Engineer: The target is a Pvc16 N-terminal domain-containing protein from Alphaproteobacteria, and the binder is an antibody Fv.

Target sequence: MADSSGIGHVSQSLQDTLRAAITSAGPFAGTQVDLRSPKEIPPPGPAAMVLSLWLYRVRRFDELENAPPRVGTDGRLRRAPLPLVLHYLVTPLSSDELNRHRLLGAAMQTLHDHARIGPEFLRPALQGEEDGPVGIHLEQLSFEDTSRIWHALQSPYQLSVSYFAQYVPIEAHRSLSDGAPVLETHSHYAAIEEVS

Starting design: VH: QVQLQESGPGLVKPSQTLSLTCTVSGGSLRNEYYSLSWIRQPPGKGLEWIGVIYHNGNIFYSPSLKSRVSISWDTSKNQFSLKLSSVTPADTAVYYCARKDVSPGGEEKAYWGQGTMVTVSS VL: QSALTQPPSVSGTPGQSVTISCAGANNDDVPLHLVSWYQQLPGTAPKLMIYKISKRPSGIPDRFSGSKSGNTASLTISGLQAEDEADYYCASENRYNQLVFGTGTKLTVL

Modelled complex:
Amino acid sequence: MADSSGIGHVSQSLQDTLRAAITSAGPFAGTQVDLRSPKEIPPPGPAAMVLSLWLYRVRRFDELENAPPRVGTDGRLRRAPLPLVLHYLVTPLSSDELNRHRLLGAAMQTLHDHARIGPEFLRPALQGEEDGPVGIHLEQLSFEDTSRIWHALQSPYQLSVSYFAQYVPIEAHRSLSDGAPVLETHSHYAAIEEVS
Amino acid sequence: QVQLQESGPGLVKPSQTLSLTCTVSGGSLRNEYYSLSWIRQPPGKGLEWIGVIYHNGNIFYSPSLKSRVSISWDTSKNQFSLKLSSVTPADTAVYYCARKDVSPGGEEKAYWGQGTMVTVSS
Amino acid sequence: QSALTQPPSVSGTPGQSVTISCAGANNDDVPLHLVSWYQQLPGTAPKLMIYKISKRPSGIPDRFSGSKSGNTASLTISGLQAEDEADYYCASENRYNQLVFGTGTKLTVL
């Protein structure tokens, strides 16, 4: 179960996965994967290539919004984990247009090949989760949504694609019972002593 | 086959600039994608990465040395250079140059020089 | 202080298998999915034995193998031979393309 650091860990796992796969081939050796927005990254030098991996939207995974409280390993009742979906804008940056196309192709191939963040690329906080691996999916943005993102950046449109990571569970920190652990699992196990 | 040889002074006084050259020889024309690195090893201690330059000119440095280090690669002379300014006795080490070749398919080959000892003392 | 920690020493006898670990002190700093392993014989330059966790360069015997589990990479040497006595270093790039070496492990063959 991911704690409060799950967003950062997924972003780092994607960054590491993309960098490892992209730089594996000689043409892309030394490429950086940068978590900043495309606007924040200085234009690369003549030979440099940078892939922007910008987390631009976080939402709840609605399919799990009604999950019941769970009994943790300490025997205490906690709210169900907060299930998040993370949206990333992937933008290739290079002074050479064909290199932007090549870099984007490599990035998309990598995310297609690694459509689930597996154990070899997960940070420790994500390993051992009772939920399944985090799925990585290509998102088709509308023209309107694409325009809104680039207007928000105050930057002319650049070649980019959107992906989302589904889902990242954030474990509740607060126990719903401050007294003795819940020892019965009948229909009454969801008692709540206090609301903060 | 690729060969690397470090050269430079073995003794440098504190506050001066350490300058080393690595001569790269052999049949490197087939390997378009490579990097050249400097690594050092203080006596009796572990390996410490200094920095790298890639075939495309991209350079990265160790964060602890970044303010004092400069590397360059002269392809016309096949000379890979290190300059480390404001040296202290803590910079005493064996200095290695290394080359890593990466194929389009991602296979790696690594080549190391024999190393050169640099002592920093008065 | 290195972000990649190795045991200071390990030992084994000829024919046995030994494993050398390489652990990240914090999973935030140095990812292990690009980890390499180097052998350094006394008085010589390091030699690349494993790259990208488990891949062997041409000419490296298959008794040298690499793996990763969680935040720990491992080099395993099976069929241990006297000539395997050396210092072994893991290395991996951080997300800023800076290489980090592990603390090093002295392997003794009894």

How does it sit?

Analyst: The light chain lies against the target's helical residues Q15, D16, R19 and A20, with light E93 forming a salt bridge to R19. The heavy chain covers target loop residues G26 to G30, plus A47 and A48. Both chains reach target Q32, on a strand. Numbering runs sequentially along each chain. All structures and changes in binding here are computed, not measured.

Engineer: What does light E93W do?

Analyst: It ranks worse than the starting design, our reference. The glutamate in CDR-L3 pairs with target R19 and also makes a backbone hydrogen bond to it, whereas tryptophan only grazes it. Losing those polar contacts probably costs more than a new salt bridge between light D28 and target R123 returns.

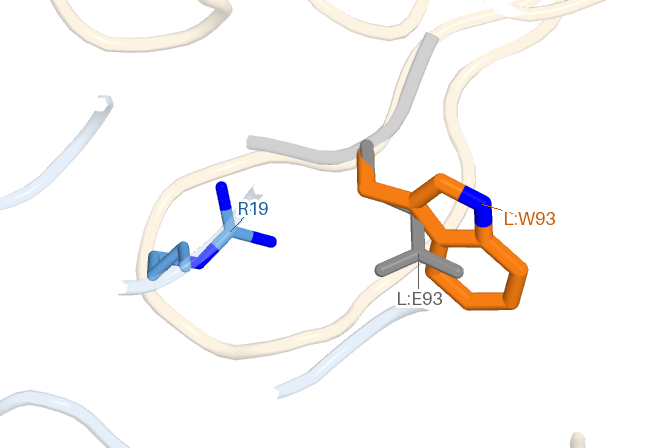
Light E93W beside target R19, with the old side chain gray, the new one orange and target residues blue. Here and below, any dashes link polar atoms that lie close in one sampled model; some don't hold up in repeat predictions, and the text doesn't count them.

Engineer: And heavy Y33R + F60N with light R95S + N97L?

Analyst: This candidate is predicted to bind worse. Heavy R33 loses the tyrosine's contact with target P27, and light L97 gives up hydrogen bonds to the target backbone at G30 and T31. The light E93 salt bridge goes too. Heavy N60 and light S95 gain hydrogen bonds to target Q32 and R19 respectively, apparently without compensating.

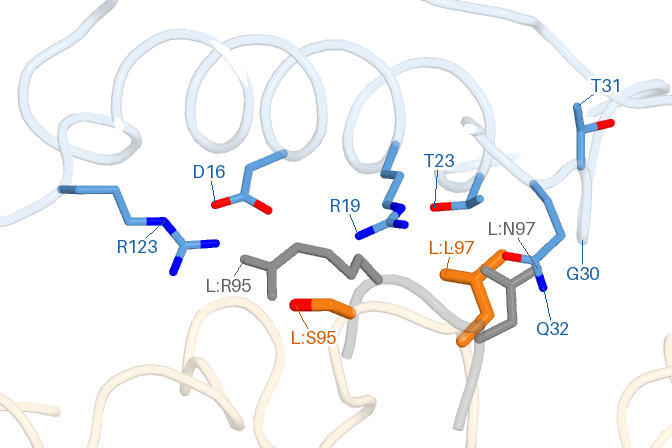
Light R95S + N97L near target D16, R19, G30, T31 and Q32.

Engineer: How about light V30Y + R95F?

Analyst: It ranks far worse, and no reliable binding pose emerges. In the reference, light V30 brushes target R123 and light R95 rests against Q15. Aromatic rings may fit this polar patch poorly, but there are no new contacts to check.

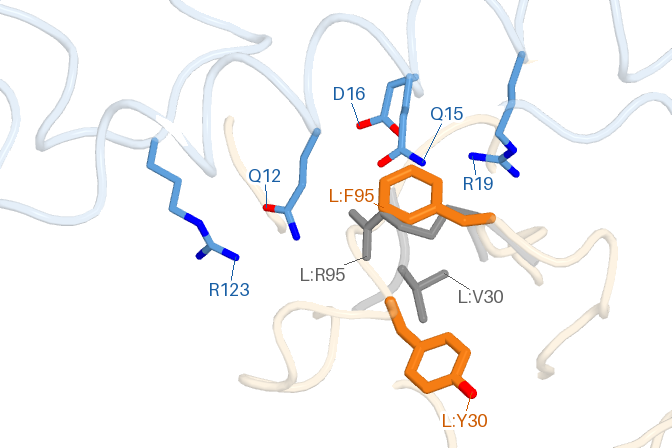
Light V30Y + R95F near target Q15, R19 and R123.

Engineer: What about heavy V102S with light N97Y?

Analyst: The pair underperforms in silico. Heavy 102, in CDR-H3, shifts from target G26 to A25. Light Y97 spreads over target R19, T31 and Q32 and hydrogen-bonds to the backbone of T31 and V33, while light R95 leaves Q15. The tyrosine looks well engaged, so the contacts don't readily explain the decline.

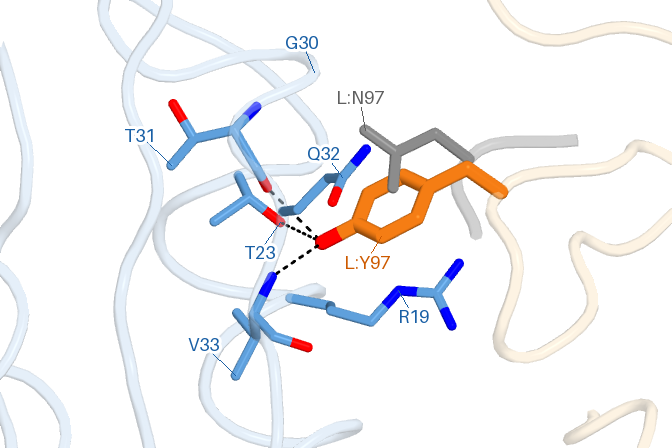
Light N97Y among target R19, T31, Q32 and V33.

Engineer: Suppose we take heavy Y54R + S103K with light P31D + Y96S.

Analyst: That is expected to be a far weaker binder, with no dependable placement. It removes the heavy Y54 ring from target A29 and G30 and alters heavy S103, whose backbone bonds to G26. It also puts an acid at light 31, beside target D16. Repulsion there is plausible, though any of the mutations could contribute.

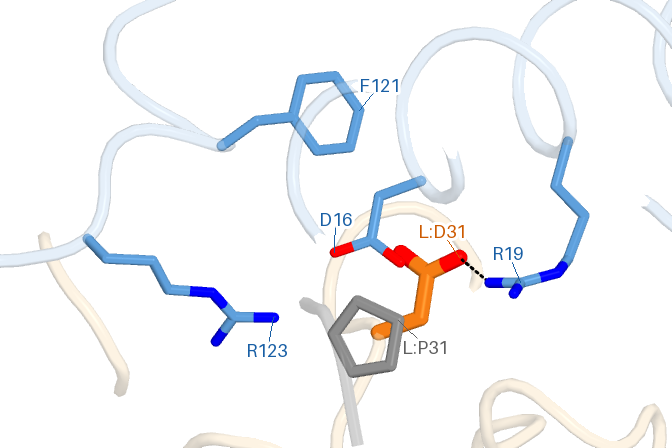
Light P31D near target D16 and R19.

Engineer: And heavy N56Y + G106S with light L34Y + N94D?

Analyst: The combination is computed to be unfavorable. Heavy Y56 extends from target A47 to F28, A29 and M49, adding hydrogen bonds to A29 and T31. Light Y34 adds target S24 to its A20 contact, and light D94 keeps the backbone bond to R19. Heavy 106 loses only a faint touch on S24. The contacts leave this result unexplained: a busier interface need not rank higher.

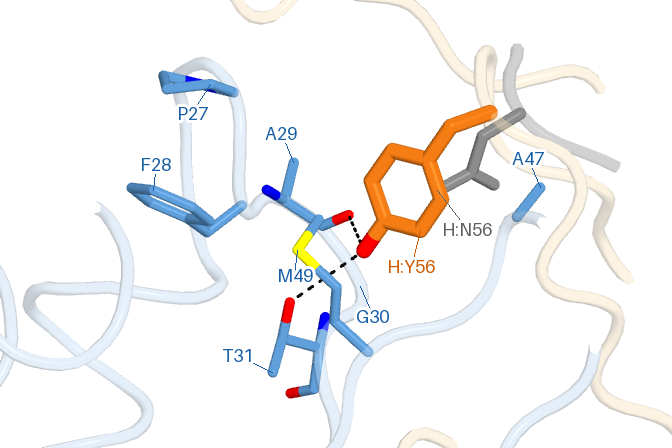
Heavy N56Y beside target F28, A29, T31, A47 and M49.

Engineer: What happens with heavy Y33I and light H33R?

Analyst: They rank far worse, leaving the pose uncertain. Heavy Y33 normally covers target G26 and P27, while light H33 sits against D16, A20 and F121. Both rings disappear together, and their flat faces may matter on these surfaces.

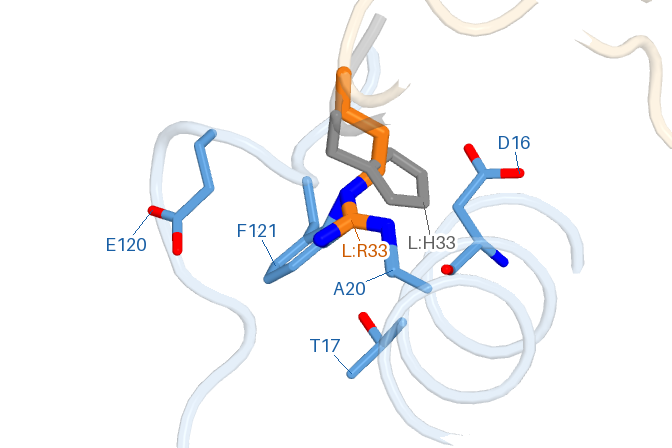
Light H33R near target D16, A20 and F121.

Engineer: Heavy F60L on its own?

Analyst: It ranks better and becomes the reference. The CDR-H2 phenylalanine presses against target G30 and Q32, which leucine only skims. Heavy N58 moves from target A48 to G30, and light Y96 gains a backbone hydrogen bond to Q32, although light L34 leaves A20. The smaller side chain may let its neighbors settle closer.

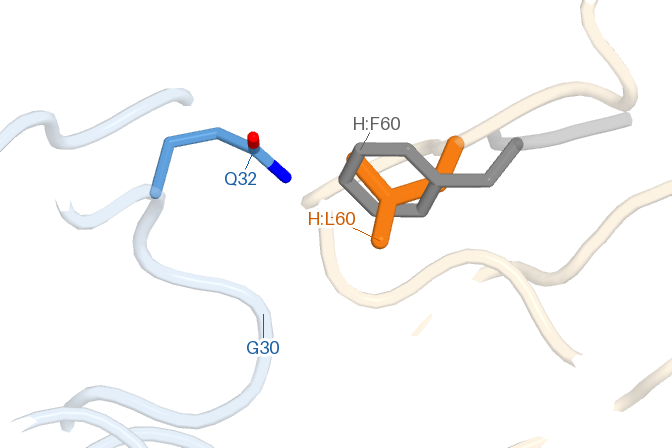
Heavy F60L beside target G30 and Q32.

Engineer: Now heavy Y33R + Y54K + N56E with light R95H?

Analyst: This is predicted to bind far worse, with no trustworthy pose. Both heavy tyrosines go, along with heavy N56, which in this reference hydrogen-bonds to the backbone of target P27 and A29. That uncharged loop may be a poor partner for so much new charge. Light R95's contact with target Q15 is also at stake.

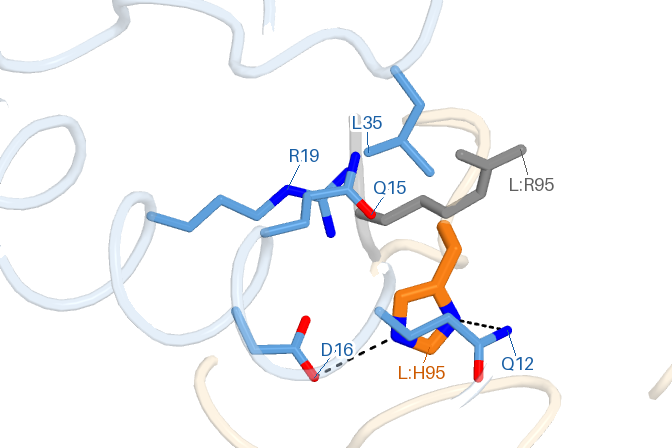
Light R95H near target Q15, D16 and R19.

Engineer: And heavy Y54L + L60W with light R95Y + Y96F?

Analyst: It underperforms badly in silico and cannot be placed reliably. Heavy 54 loses its ring over target A29 and G30, and light 95 turns aromatic beside Q15. Light 96, whose backbone bonds to Q32, sheds only a hydroxyl. Tryptophan restores bulk at heavy 60, where trimming helped, so crowding is one possible cause.

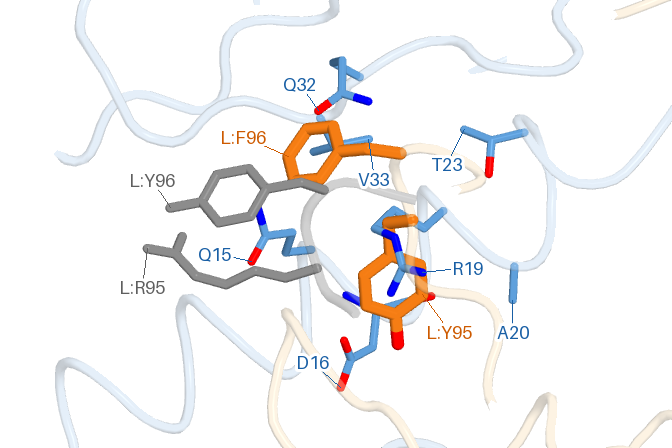
Light R95Y + Y96F, laid onto the reference pose, near target Q15, R19 and Q32.

Engineer: What does light N97G do?

Analyst: It is expected to be a weaker binder. In the reference, this CDR-L3 asparagine hydrogen-bonds to target R19 and the backbone of T31, linking helix and loop. Glycine retains only a glancing contact with R19. With nothing else mutated, those lost bonds are a likely cause, perhaps alongside added flexibility.

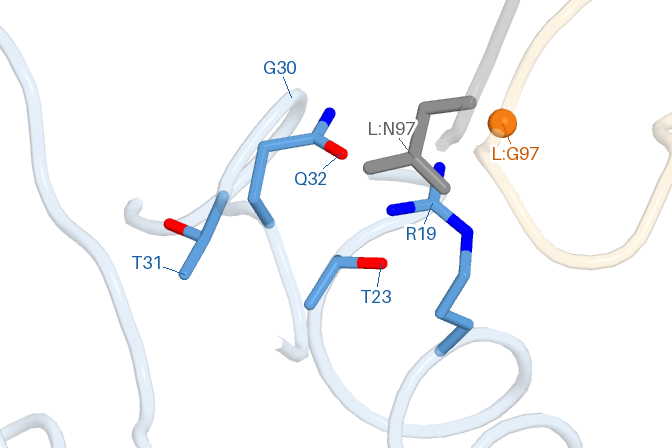
Light N97G near target R19 and T31.

Engineer: How about light P31R + H33F?

Analyst: The pair outperforms in silico and becomes the reference. Where proline simply lies against target D16, light R31 forms a salt bridge with it, hydrogen-bonds to Q15 and leans on Q12. Light F33 covers target D16, R19 and A20, where histidine met D16 and F121, and light L34 regains A20. This fuller fit along the helix seems to outweigh the like charges of light R31 and target R19, and the loss of the light E93 salt bridge. Neither mutation can be credited alone.

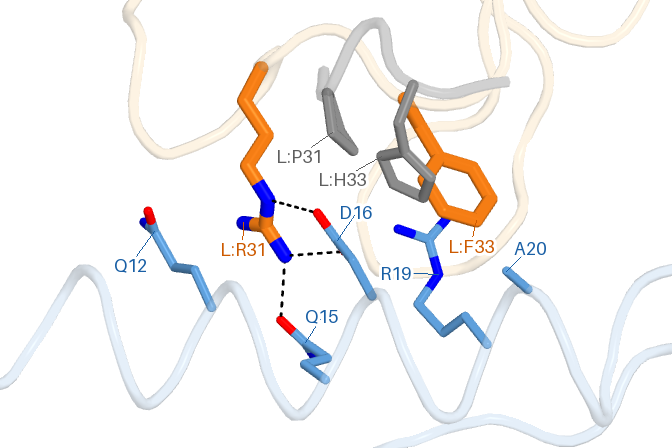
Light P31R + H33F beside target Q12, Q15, D16, R19 and A20, with the earlier binder laid onto the new pose.

Engineer: And heavy N56K with light R95S?

Analyst: That ranks worse. Heavy K56 keeps the hydrogen bond to target P27's backbone but drops the one to A29. Heavy N58 slides from target G30 toward A47 and A48, and heavy H55 loses its bond to G26. Light 95 makes only faint contacts as either residue, so the responsible mutation is unclear.

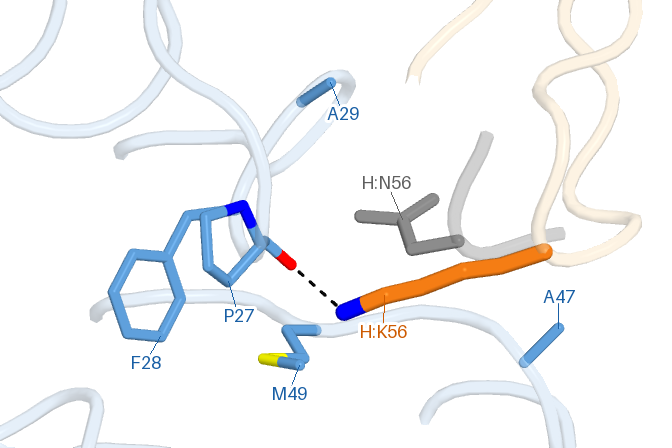
Heavy N56K near target P27, A29 and A47.

Engineer: What about heavy Y33Q + H55Q + N56E + N58M?

Analyst: It is computed to be strongly unfavorable, and no convincing pose remains. Heavy H55, N56 and N58 hydrogen-bond to the target backbone at G26, P27, A29 and G30, while heavy Y33 covers G26 and P27. Replacing them together probably dismantles the hold on that loop.

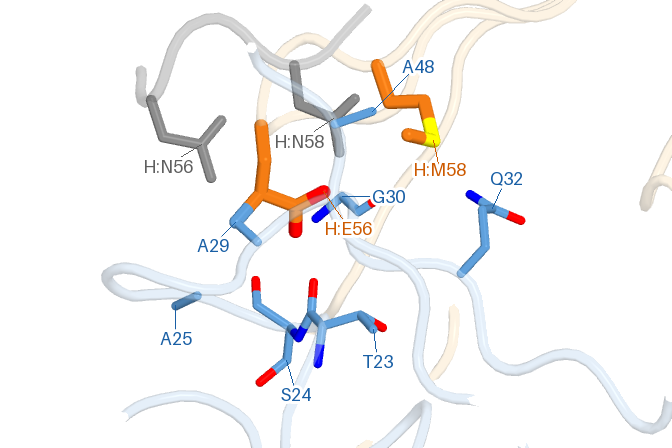
Heavy N56E + N58M near target A29, G30, Q32 and A48.

Engineer: And heavy N56K + L60N with light V30T + Y96F?

Analyst: This candidate is predicted to bind better, and becomes the reference. Heavy K56 again keeps only its P27 bond, and heavy N58 again shifts toward target A47 and A48. Heavy N60 skims target Q32, light F96 preserves the backbone bond to it, and light 30 stays clear of the target. These contacts don't explain the gain. Since N56K also appears in a candidate that ranks worse, its companions evidently matter.

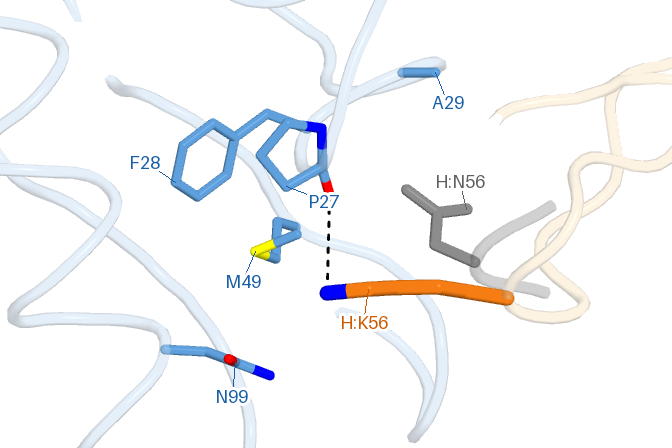
Heavy N56K near target P27, F28, A29 and M49.

Engineer: What does heavy N58W do?

Analyst: It ranks far worse. The asparagine hydrogen-bonds to target A29's backbone and nestles against A47 and A48. Tryptophan touches G30 and A48 but loses that bond and the A47 contact, and light D28 loses its hydrogen bond to target Q12. A large ring probably fits poorly between these loops.

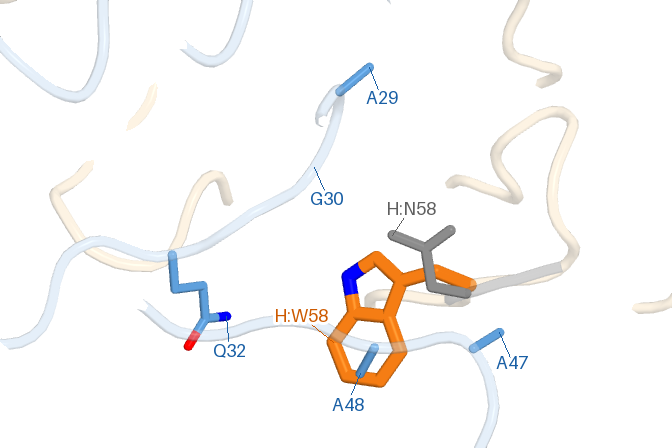
Heavy N58W among target A29, G30, A47 and A48.

Engineer: Which design comes out best overall?

Analyst: The one carrying heavy N56K + F60N and light V30T + P31R + H33F + Y96F. It ranks far better than the start, with a confidently predicted interface.

Final design: VH: QVQLQESGPGLVKPSQTLSLTCTVSGGSLRNEYYSLSWIRQPPGKGLEWIGVIYHKGNINYSPSLKSRVSISWDTSKNQFSLKLSSVTPADTAVYYCARKDVSPGGEEKAYWGQGTMVTVSS VL: QSALTQPPSVSGTPGQSVTISCAGANNDDTRLFLVSWYQQLPGTAPKLMIYKISKRPSGIPDRFSGSKSGNTASLTISGLQAEDEADYYCASENRFNQLVFGTGTKLTVL

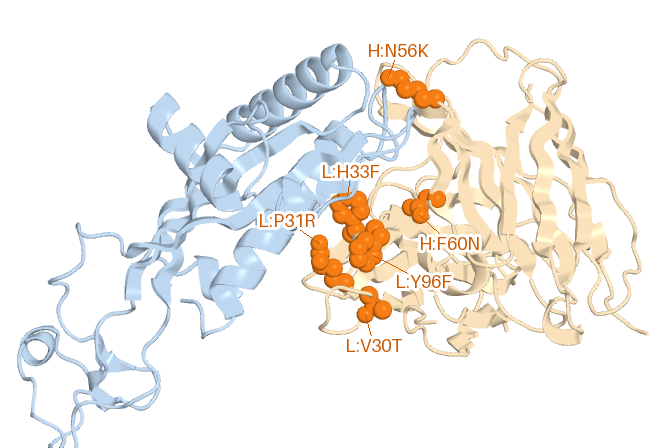
The final complex, with the target pale blue, the binder pale orange and side chains that differ from the start as orange spheres.

Engineer: So what does this target want from a binder?

Analyst: Along the target helix, the predictions favor light R31 and F33 together: a positive charge reaching D16 and a ring over R19 and A20. They favor short polar side chains at light N97, linking target R19 and T31, and heavy N58, bonding to A29's backbone. Heavy 60 does better with something smaller than phenylalanine, while light 94 and 96 contribute backbone hydrogen bonds.

They also favor keeping heavy Y33 and Y54 over the target's G26 to G30 loop, and keeping light R95, though these are only ever changed alongside other mutations. The clearest things to avoid are tryptophan at heavy 58 or light 93 and glycine at light 97. Wholesale replacement of the heavy residues holding that loop also fares poorly in the predictions.